# Side-chain requirements of a minibinder against a fungal glyoxalase family protein

The target is a glyoxalase family protein from Dikarya. Its binding site consists mostly of loops, with a smaller contribution from strands, and mixes nonpolar and charged side chains.

Target sequence: MPLITGIAHVNLTVPPGTLEQAASFYEGTLGLTRAPVPALQKDSLAWFDITPGEQQIHVSTNCSTKNDPKASRHPCFKLESPEKLAELREKIWAHFEKKDEASPSEADKPGAENSGAKGVEYPTRFFARDYAGNRLEFSL

Starting sequence of the 94-residue minibinder: GLADQRRYGALERELEAAREALERAIARMPPGPNKRHAQRLLRRLRQTLGMFKEYSREVLAQPGDLTAEQRADLDRYAAYMRALARDAIAVINQ

Structure prediction before any mutation:
């Protein structure tokens, strides 16, 4: 039995003072559930359940480092069906078009090619970047 | 104040009772994916209950009434834990 049994969370960094923007995107658009954080850290952390009791996205603020808007490093979120993948792509695109402070900085337009590497070996997928430049992949 | 102490003391007792009931019910589950899922929900509930107890003790130790923000924070912990308990009950009953 392997010693490592899964990924508990992935940490993403956003600018100080923008945790509510993170919630607007990760909870509001992606549909993740905001989870409590320790009270002393509520101004520097926001946690989001992907599914209850399972993996989380952890968002932390760090003013000493900026995300590279061209970095390829990213988590990949799994979706249950092509219909749900397409639905989420539409929601992320709609938020991109709003141009508000929480809008993703990049989003693959529905119906267009995705912004990743091409090849028959890749699953059906699309990409976005959140408002802070964190690259995200969504796939079957 | 005394009203806050009574409210959040009662809430802590309610959540502890729910945790204990879930522990017993999960212990009776057959091994398998449903039991493992229920155990993960219980683990998250235990973690959040720890955060609730620590924060409530900190804010209730100070003189005066809780602020609206402090009450909202405590209520959000409780709502999250109640949702975890509902999810765990649903898994147990599958």
């Amino acid at each position: 039995m392997p010693l490592i049994t899964g990924i508990a969370h992935v940490n993403l960094t956003v600018p100080p003072g923008t945790l509510e923007q993170a919630a607007s995107f990760y909870e509001g658009t992606l549909g993740l559930t905001r989870a409590p954080v320790p009270a002393l850290q509520k101004d520097s952390l926001a946690w989001f359940d992907i599914t209850p009791g399972e993996q989380q996205i952890h968002v932390s603020t760090n003013c000493s480092t900026k995300n590279d808007p061209k970095a390829s490093r990213h988590p990949c979120f799994k979706l249950e069906s092509p219909e749900k993948l397409a639905e989420l792509r539409e929601k992320i695109w709609a938020h991109f078009e709003k141009k508000d402070e929480a809008s993703p900085s990049e989003a693959d337009k529905p119906g267009a090619e995705n912004s990743g590497a091409k090849g028959v070996e890749y699953p059906t997928r699309f990409f976005a970047r959140d408002y802070a430049g964190n690259r995200l992949e969504f796939s079957l | 104040g005394l009203a806050d102490q009574r409210r959040y003391g009662a809430l802590e007792r309610e959540l502890e009772a729910a945790r204990e009931a879930l522990e017993r019910a999960i212990a009776r589950m057959p091994p398998g994916p449903n039991k493992r899922h229920a155990q993960r929900l219980l683990r998250r509930l235990r973690q959040t209950l720890g955060m609730f107890k620590e924060y409530s003790r900190e804010v209730l130790a100070q003189p005066g009434d809780l602020t609206a923000e402090q009450r909202a924070d405590l209520d959000r912990y409780a709502a999250y834990m109640r949702a975890l308990a509902r999810d765990a009950i649903a898994v147990i009953n599958q």

All structures and binding outcomes here are computed predictions, not measurements.

The starting binder meets the target with helices 2 and 3, which face the target's loop from Ala35 to Lys42 and its segment from Trp47 to Gln56. Each variant is made from, and compared with, the best design so far, called the reference. Mutated positions always belong to the binder.

## 1. Positions 37 and 77

Mutating histidine 37 to tyrosine and tyrosine 77 to leucine diminishes predicted binding. On helix 2, Tyr37 exchanges the histidine's hydrogen bond to target Glu54 for one to the backbone of target Pro52. On helix 3, Leu77 still touches target Pro36 but, lacking a hydroxyl, loses the hydrogen bonds to the target backbone at Val37 and Ala39. Either mutation could be responsible, and neither is kept.

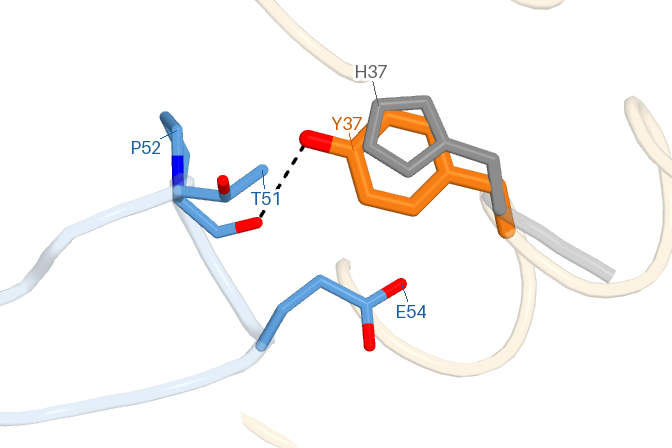
Histidine 37 to tyrosine near target Pro52 and Glu54, with the old side chain in gray, the new one in orange and target residues in blue. Throughout, dashed lines are the polar contacts of just the one model drawn; only those that persist from model to model count as bonds in the text.

## 2. Positions 44 and 48

With arginine 44 changed to tyrosine and threonine 48 to leucine, predicted binding comes out far weaker than for the reference. Arg44, on helix 2, forms a salt bridge with target Asp49 and a hydrogen bond to the backbone of target Glu54. Tyr44 loses these, although it hydrogen-bonds to target Gln56. Leu48 contacts target Pro36 as threonine does, so the arginine seems the likelier source of the loss, though this variant does not isolate it.

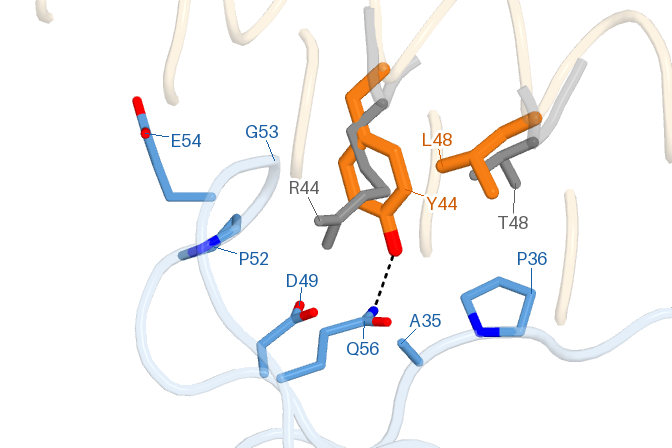
Arginine 44 to tyrosine and threonine 48 to leucine, with target Pro36, Asp49, Glu54 and Gln56.

## 3. Position 40

One would expect the arginine 40 to leucine variant to bind about as tightly as the reference. This helix 2 position keeps its contact with target Glu54 but gives up the salt bridge, which therefore appears dispensable. The starting design remains the reference.

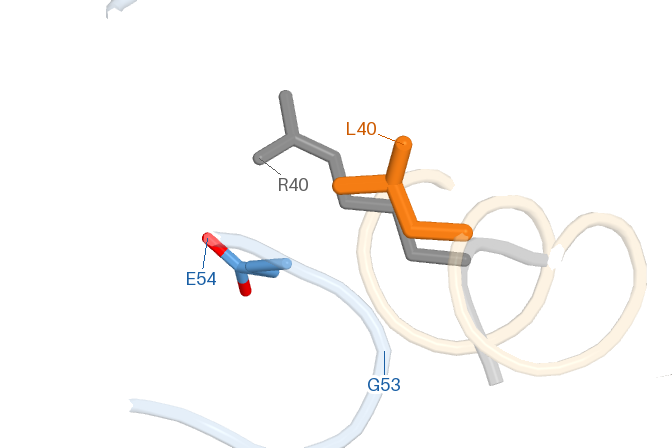
Arginine 40 to leucine beside target Gly53 and Glu54.

## 4. Position 87

Mutating aspartate 87 to leucine enhances predicted binding. Asp87, on helix 3, only grazes target Pro52, whereas Leu87 rests against it. A hydrophobic side chain plausibly suits the nonpolar proline ring better than a carboxylate, which is costly to withdraw from water. Although binder His37 no longer packs against target Glu54, nor binder Leu41 against target Pro52, this variant becomes the reference.

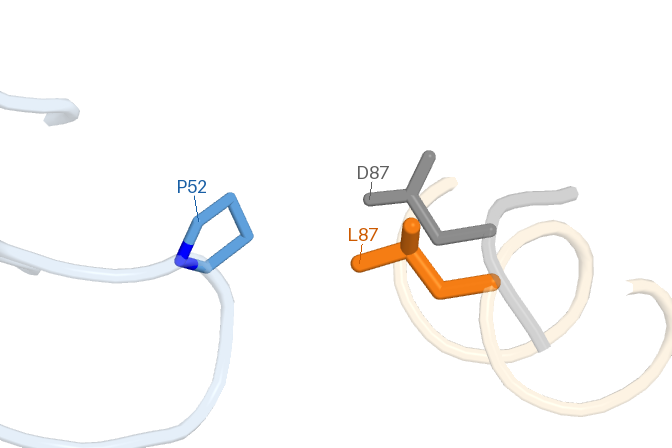
Aspartate 87 to leucine beside target Pro52.

## 5. Positions 9 and 19

With glycine 9 changed to glutamate and arginine 19 to methionine, computed binding is about equal to that of the reference. Both positions lie on helix 1 and make no lasting contact with the target before or after mutation, consistent with the neutral result. Neither change is kept.

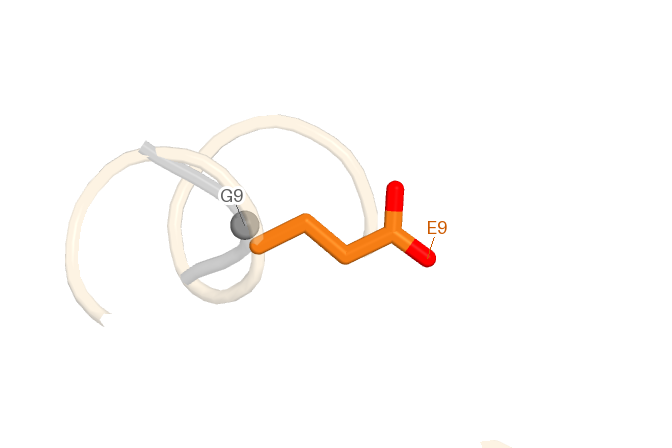
Glycine 9 to glutamate, with no target residue near enough to draw.

## 6. Position 69

The glutamate 69 to tyrosine variant is expected to bind about as tightly as the reference. Glu69, on helix 3, forms a salt bridge with target Lys42, while Tyr69 has no persistent partner. Binder Tyr55 and Tyr77 pick up contacts with that lysine, and Tyr77 loses its hydrogen bond to the backbone of target Ala39. These changes may offset one another, or the bridge may simply contribute little. Glu69 stays.

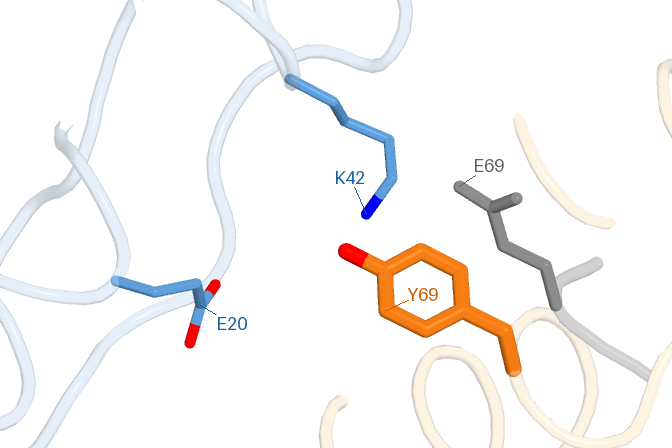
Glutamate 69 to tyrosine, with target Glu20 and Lys42.

## 7. Position 80

Mutating tyrosine 80 to isoleucine greatly diminishes predicted binding. Tyr80, on helix 3, lies against target Ala35, Pro36 and Asp49 and hydrogen-bonds to the aspartate, linking both parts of the site. The mutant complex cannot be modelled with confidence, so its contacts are unknown, but isoleucine has neither the reach nor the hydroxyl that this role seems to require.

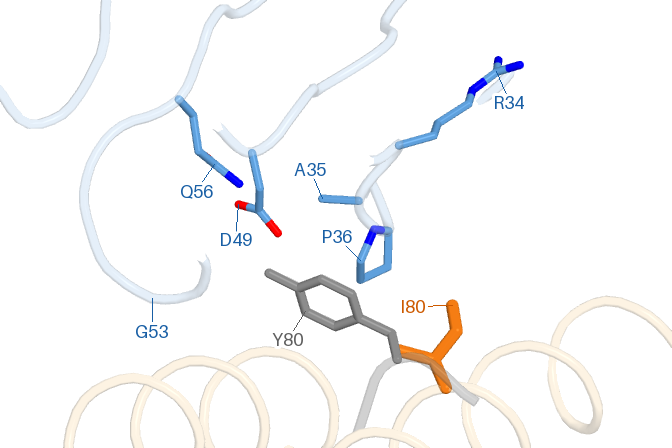
Tyrosine 80 to isoleucine, with target Ala35, Pro36 and Asp49.

## 8. Position 69

With glutamate 69 shortened to aspartate, predicted binding comes out level with the reference, which is unchanged. Asp69 retains the negative charge but makes no stable contact with target Lys42. As the bridge is lost here without new contacts elsewhere, it probably adds little, as is common for ion pairs exposed to water.

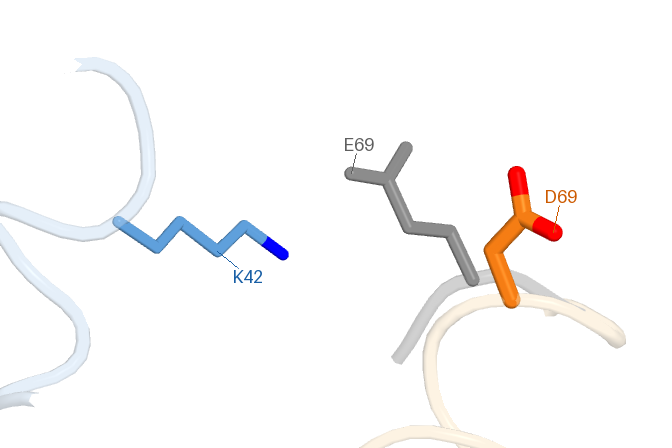
Glutamate 69 to aspartate, with target Lys42.

## 9. Positions 41 and 83

One would expect the variant combining leucine 41 to lysine and alanine 83 to methionine to bind more tightly than the reference. Lys41, on helix 2, preserves the leucine's contact with target Gly53 and adds a salt bridge to target Glu54. On helix 3, Met83 reaches target Pro52, which the short alanine does not. Charge pairing and nonpolar packing may both help, but their shares cannot be separated. Both mutations join Leu87 in the reference.

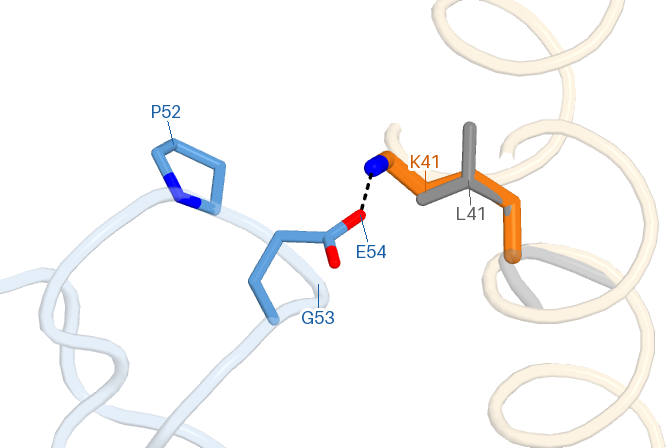
Leucine 41 to lysine beside target Pro52, Gly53 and Glu54.

## 10. Position 55

Mutating tyrosine 55 to proline reduces predicted binding. The position still touches target Ala39, and binder Thr48 and Met51 gain contact with target Pro36. However, binder Glu69 loses its bridge to target Lys42, and binder Tyr77 its hydrogen bond to the backbone of target Ala39. Since variant 6 tolerates those same losses, a likelier cause is strain in helix 2, where proline cannot donate a backbone hydrogen bond.

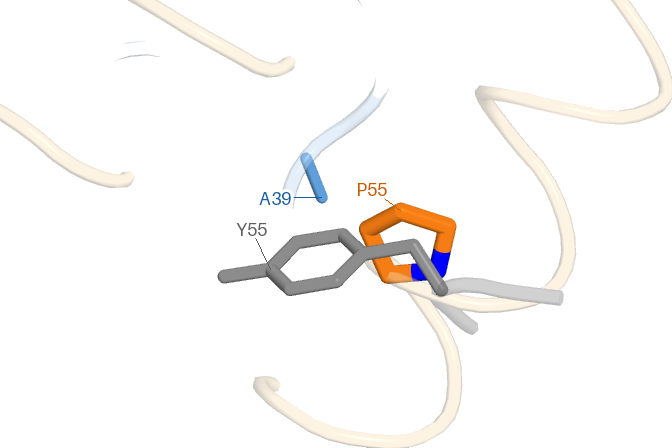
Tyrosine 55 to proline beside target Ala39.

## 11. Position 44

With arginine 44 changed to isoleucine, modelled binding is far weaker than for the reference. Ile44 merely brushes target Gly53. The salt bridge to target Asp49, the hydrogen bond to the target backbone at Glu54 and the packing against target Gln56 all disappear. This single mutation isolates the position and suggests that it needs arginine's length and its charged, hydrogen-bonding tip.

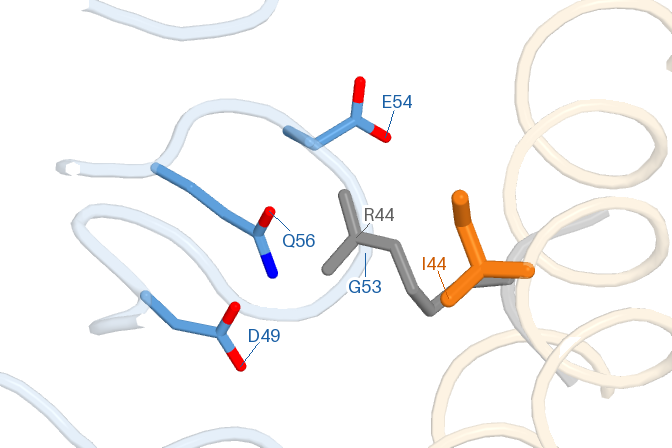
Arginine 44 to isoleucine, with target Asp49, Gly53, Glu54 and Gln56.

## 12. Positions 48 and 87

The variant combining threonine 48 to phenylalanine and leucine 87 to tyrosine is expected to bind more weakly than the reference. Where Thr48 scarcely reaches target Pro36, Phe48 packs against both it and target Trp47, and binder Met51 loses contact with that tryptophan. Tyr87 stays on target Pro52, while binder Arg76 approaches the similarly charged target Lys42. Crowding or repulsion may outweigh the added packing, but the contacts give no clear explanation.

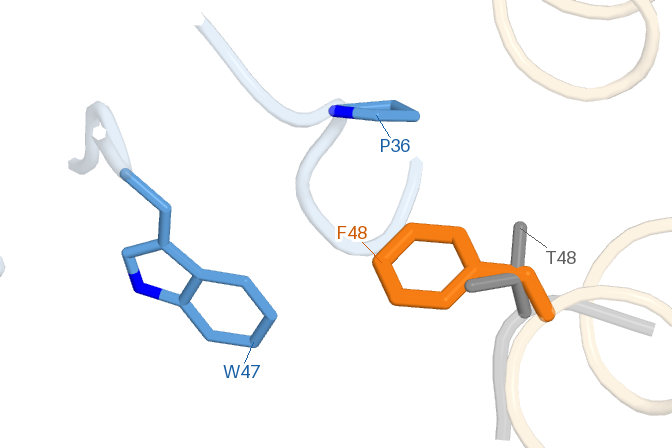
Threonine 48 to phenylalanine beside target Pro36 and Trp47.

## 13. Position 51

Mutating methionine 51 to isoleucine leaves predicted binding about the same. This helix 2 position keeps target Val37 and Pro38 as partners and exchanges target Trp47 for Pro36. Elsewhere, binder His37, Glu69 and Tyr77 lose polar contacts while binder Thr48 and Tyr55 gain packing. The nonpolar patch apparently accepts either hydrophobic shape, and Met51 is retained.

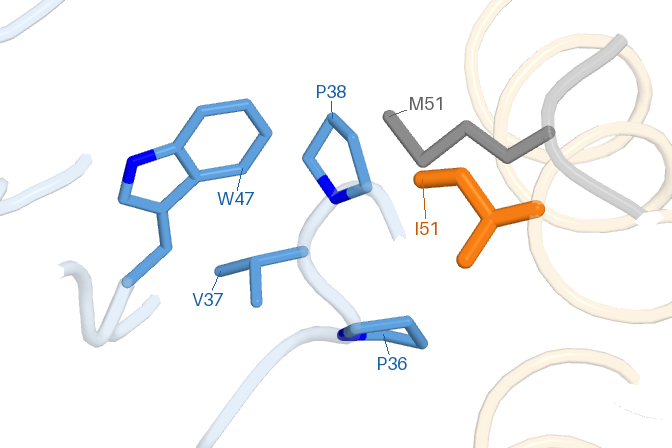
Methionine 51 to isoleucine, with target Pro36, Val37, Pro38 and Trp47.

## 14. Positions 44 and 83

With arginine 44 changed to tyrosine and methionine 83 to alanine, predicted binding comes out weaker than for the reference. Tyr44 lies against target Gly53, Glu54 and Gln56 and keeps the backbone hydrogen bond, but cannot form a salt bridge with target Asp49. Ala83 gives up the contact with target Pro52. Both losses may contribute, and the missing bridge is common to every replacement of Arg44.

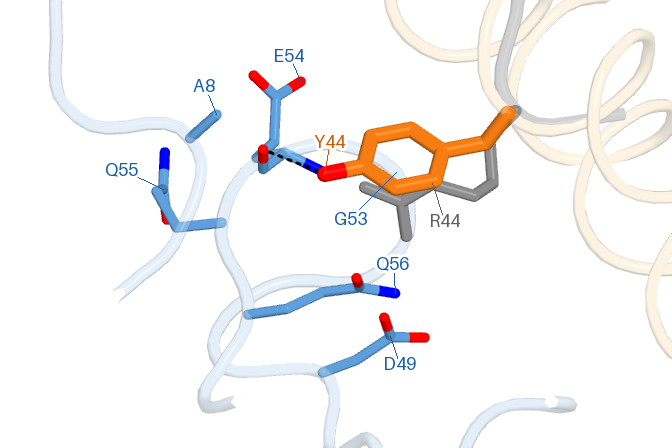
Arginine 44 to tyrosine, with target Asp49, Gly53, Glu54 and Gln56.

## 15. Position 58

One would expect the glutamate 58 to leucine variant to bind more tightly than the reference. Glu58, on helix 2, has no consistent partner, whereas Leu58 meets target Leu40. Pairing the leucines probably extends the hydrophobic interface, enough to prevail although binder Met51 leaves target Trp47 and binder Arg76 nears target Lys42. Leu58 is carried into the reference.

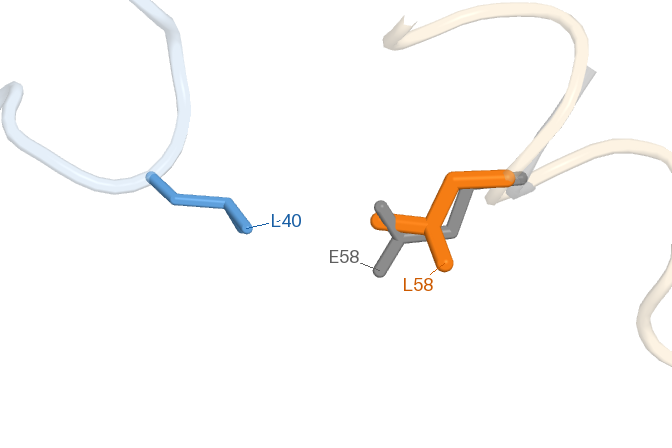
Glutamate 58 to leucine beside target Leu40.

## 16. Position 80

Mutating tyrosine 80 to lysine sharply diminishes predicted binding. Lys80 touches target Pro36 and forms a salt bridge with target Asp49, but lacks the tyrosine's packing against that aspartate and target Ala35. Complementary charge on a flexible chain seems a poor substitute for the broad, rigid ring, perhaps partly because binder Arg44 already pairs with the aspartate.

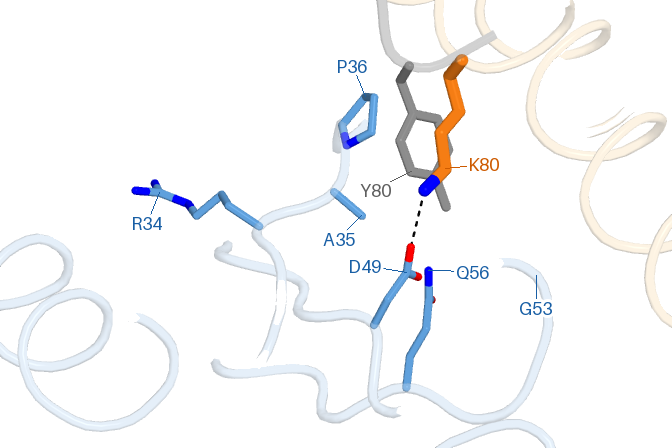
Tyrosine 80 to lysine, with target Ala35, Pro36 and Asp49.

## 17. Position 80

With tyrosine 80 changed to threonine, computed binding is weaker than for the reference. Thr80 contacts only target Pro36, and binder Met83 loses its contact with target Pro52. Threonine has a hydroxyl but is apparently too short to bring it to target Asp49. The contacts do not explain why the penalty is smaller than for isoleucine or lysine.

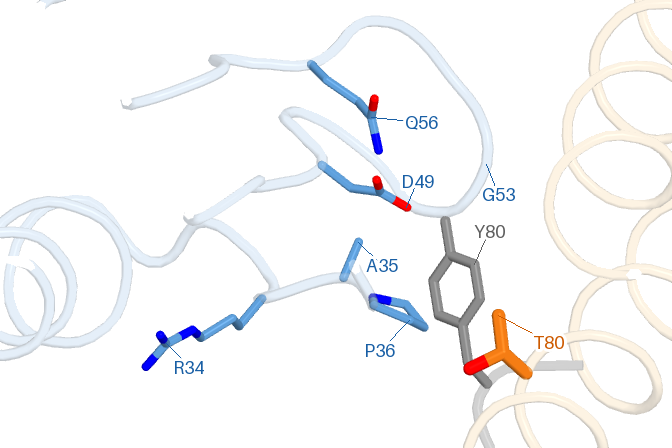
Tyrosine 80 to threonine, with target Ala35, Pro36 and Asp49.

## 18. Positions 55 and 73

The variant combining tyrosine 55 to leucine and aspartate 73 to valine is expected to bind about as tightly as the reference. Leu55 maintains contact with target Ala39 and also reaches target Lys42. Val73, on helix 3, only skims that lysine, which loses its salt bridges to binder positions 69 and 73. New packing by binder Thr48 and Met51 may compensate, or these bridges may matter little. Neither mutation is kept.

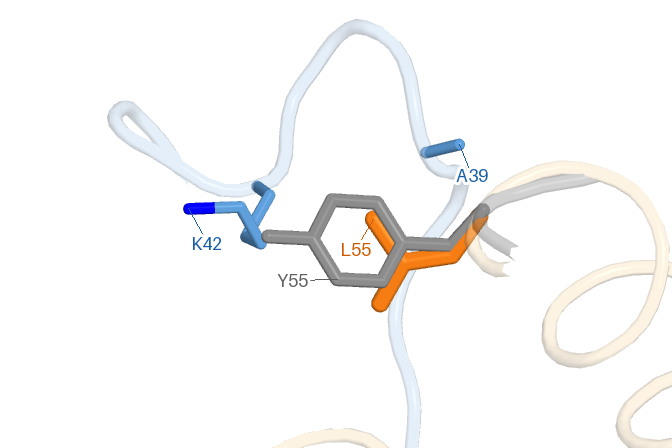
Tyrosine 55 to leucine near target Ala39 and Lys42, with the old binder superimposed on the new pose.

## The resulting design and the preferences of the site

The best design overall is variant 15, which carries leucine 41 to lysine, glutamate 58 to leucine, alanine 83 to methionine and aspartate 87 to leucine. It is predicted to bind far better than the starting design, and its interface is modelled with confidence.

Final sequence: GLADQRRYGALERELEAAREALERAIARMPPGPNKRHAQRKLRRLRQTLGMFKEYSRLVLAQPGDLTAEQRADLDRYAAYMRMLARLAIAVINQ

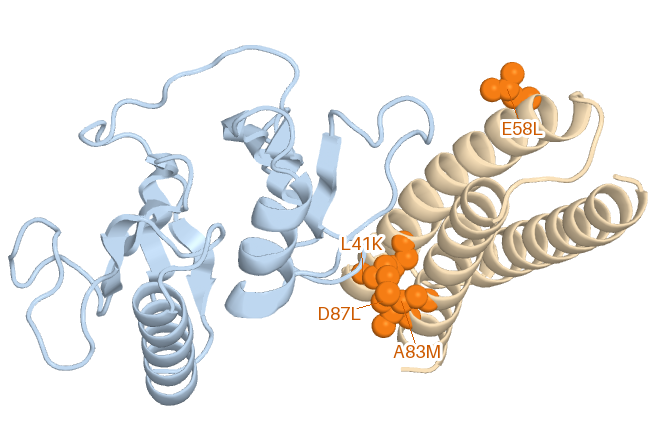
The final complex, with the target in pale blue, the binder in pale orange and side chains that differ from the start as orange spheres.

The predictions favor an interface built on binder Arg44 and Tyr80, which both engage target Asp49. Position 44 appears to need a long, positively charged hydrogen-bond donor, and position 80 an aromatic ring that covers target Ala35 and Pro36 while presenting a hydroxyl. Binder Tyr77, which hydrogen-bonds to the target backbone, is also prudent to keep, although its replacement is tested only alongside that of His37.

Around this core, the predictions favor leucine at binder positions 58 and 87, against target Leu40 and Pro52 respectively. They also favor, as a pair, binder Lys41 beside target Glu54 and binder Met83 against target Thr33 and Pro52. Binder position 51 accepts methionine or isoleucine, and the salt bridges from positions 40, 69 and 73 appear replaceable. The changes to avoid, on this computed evidence, are replacing Arg44 or Tyr80, placing proline in helix 2 at position 55, and introducing aromatic rings together at positions 48 and 87.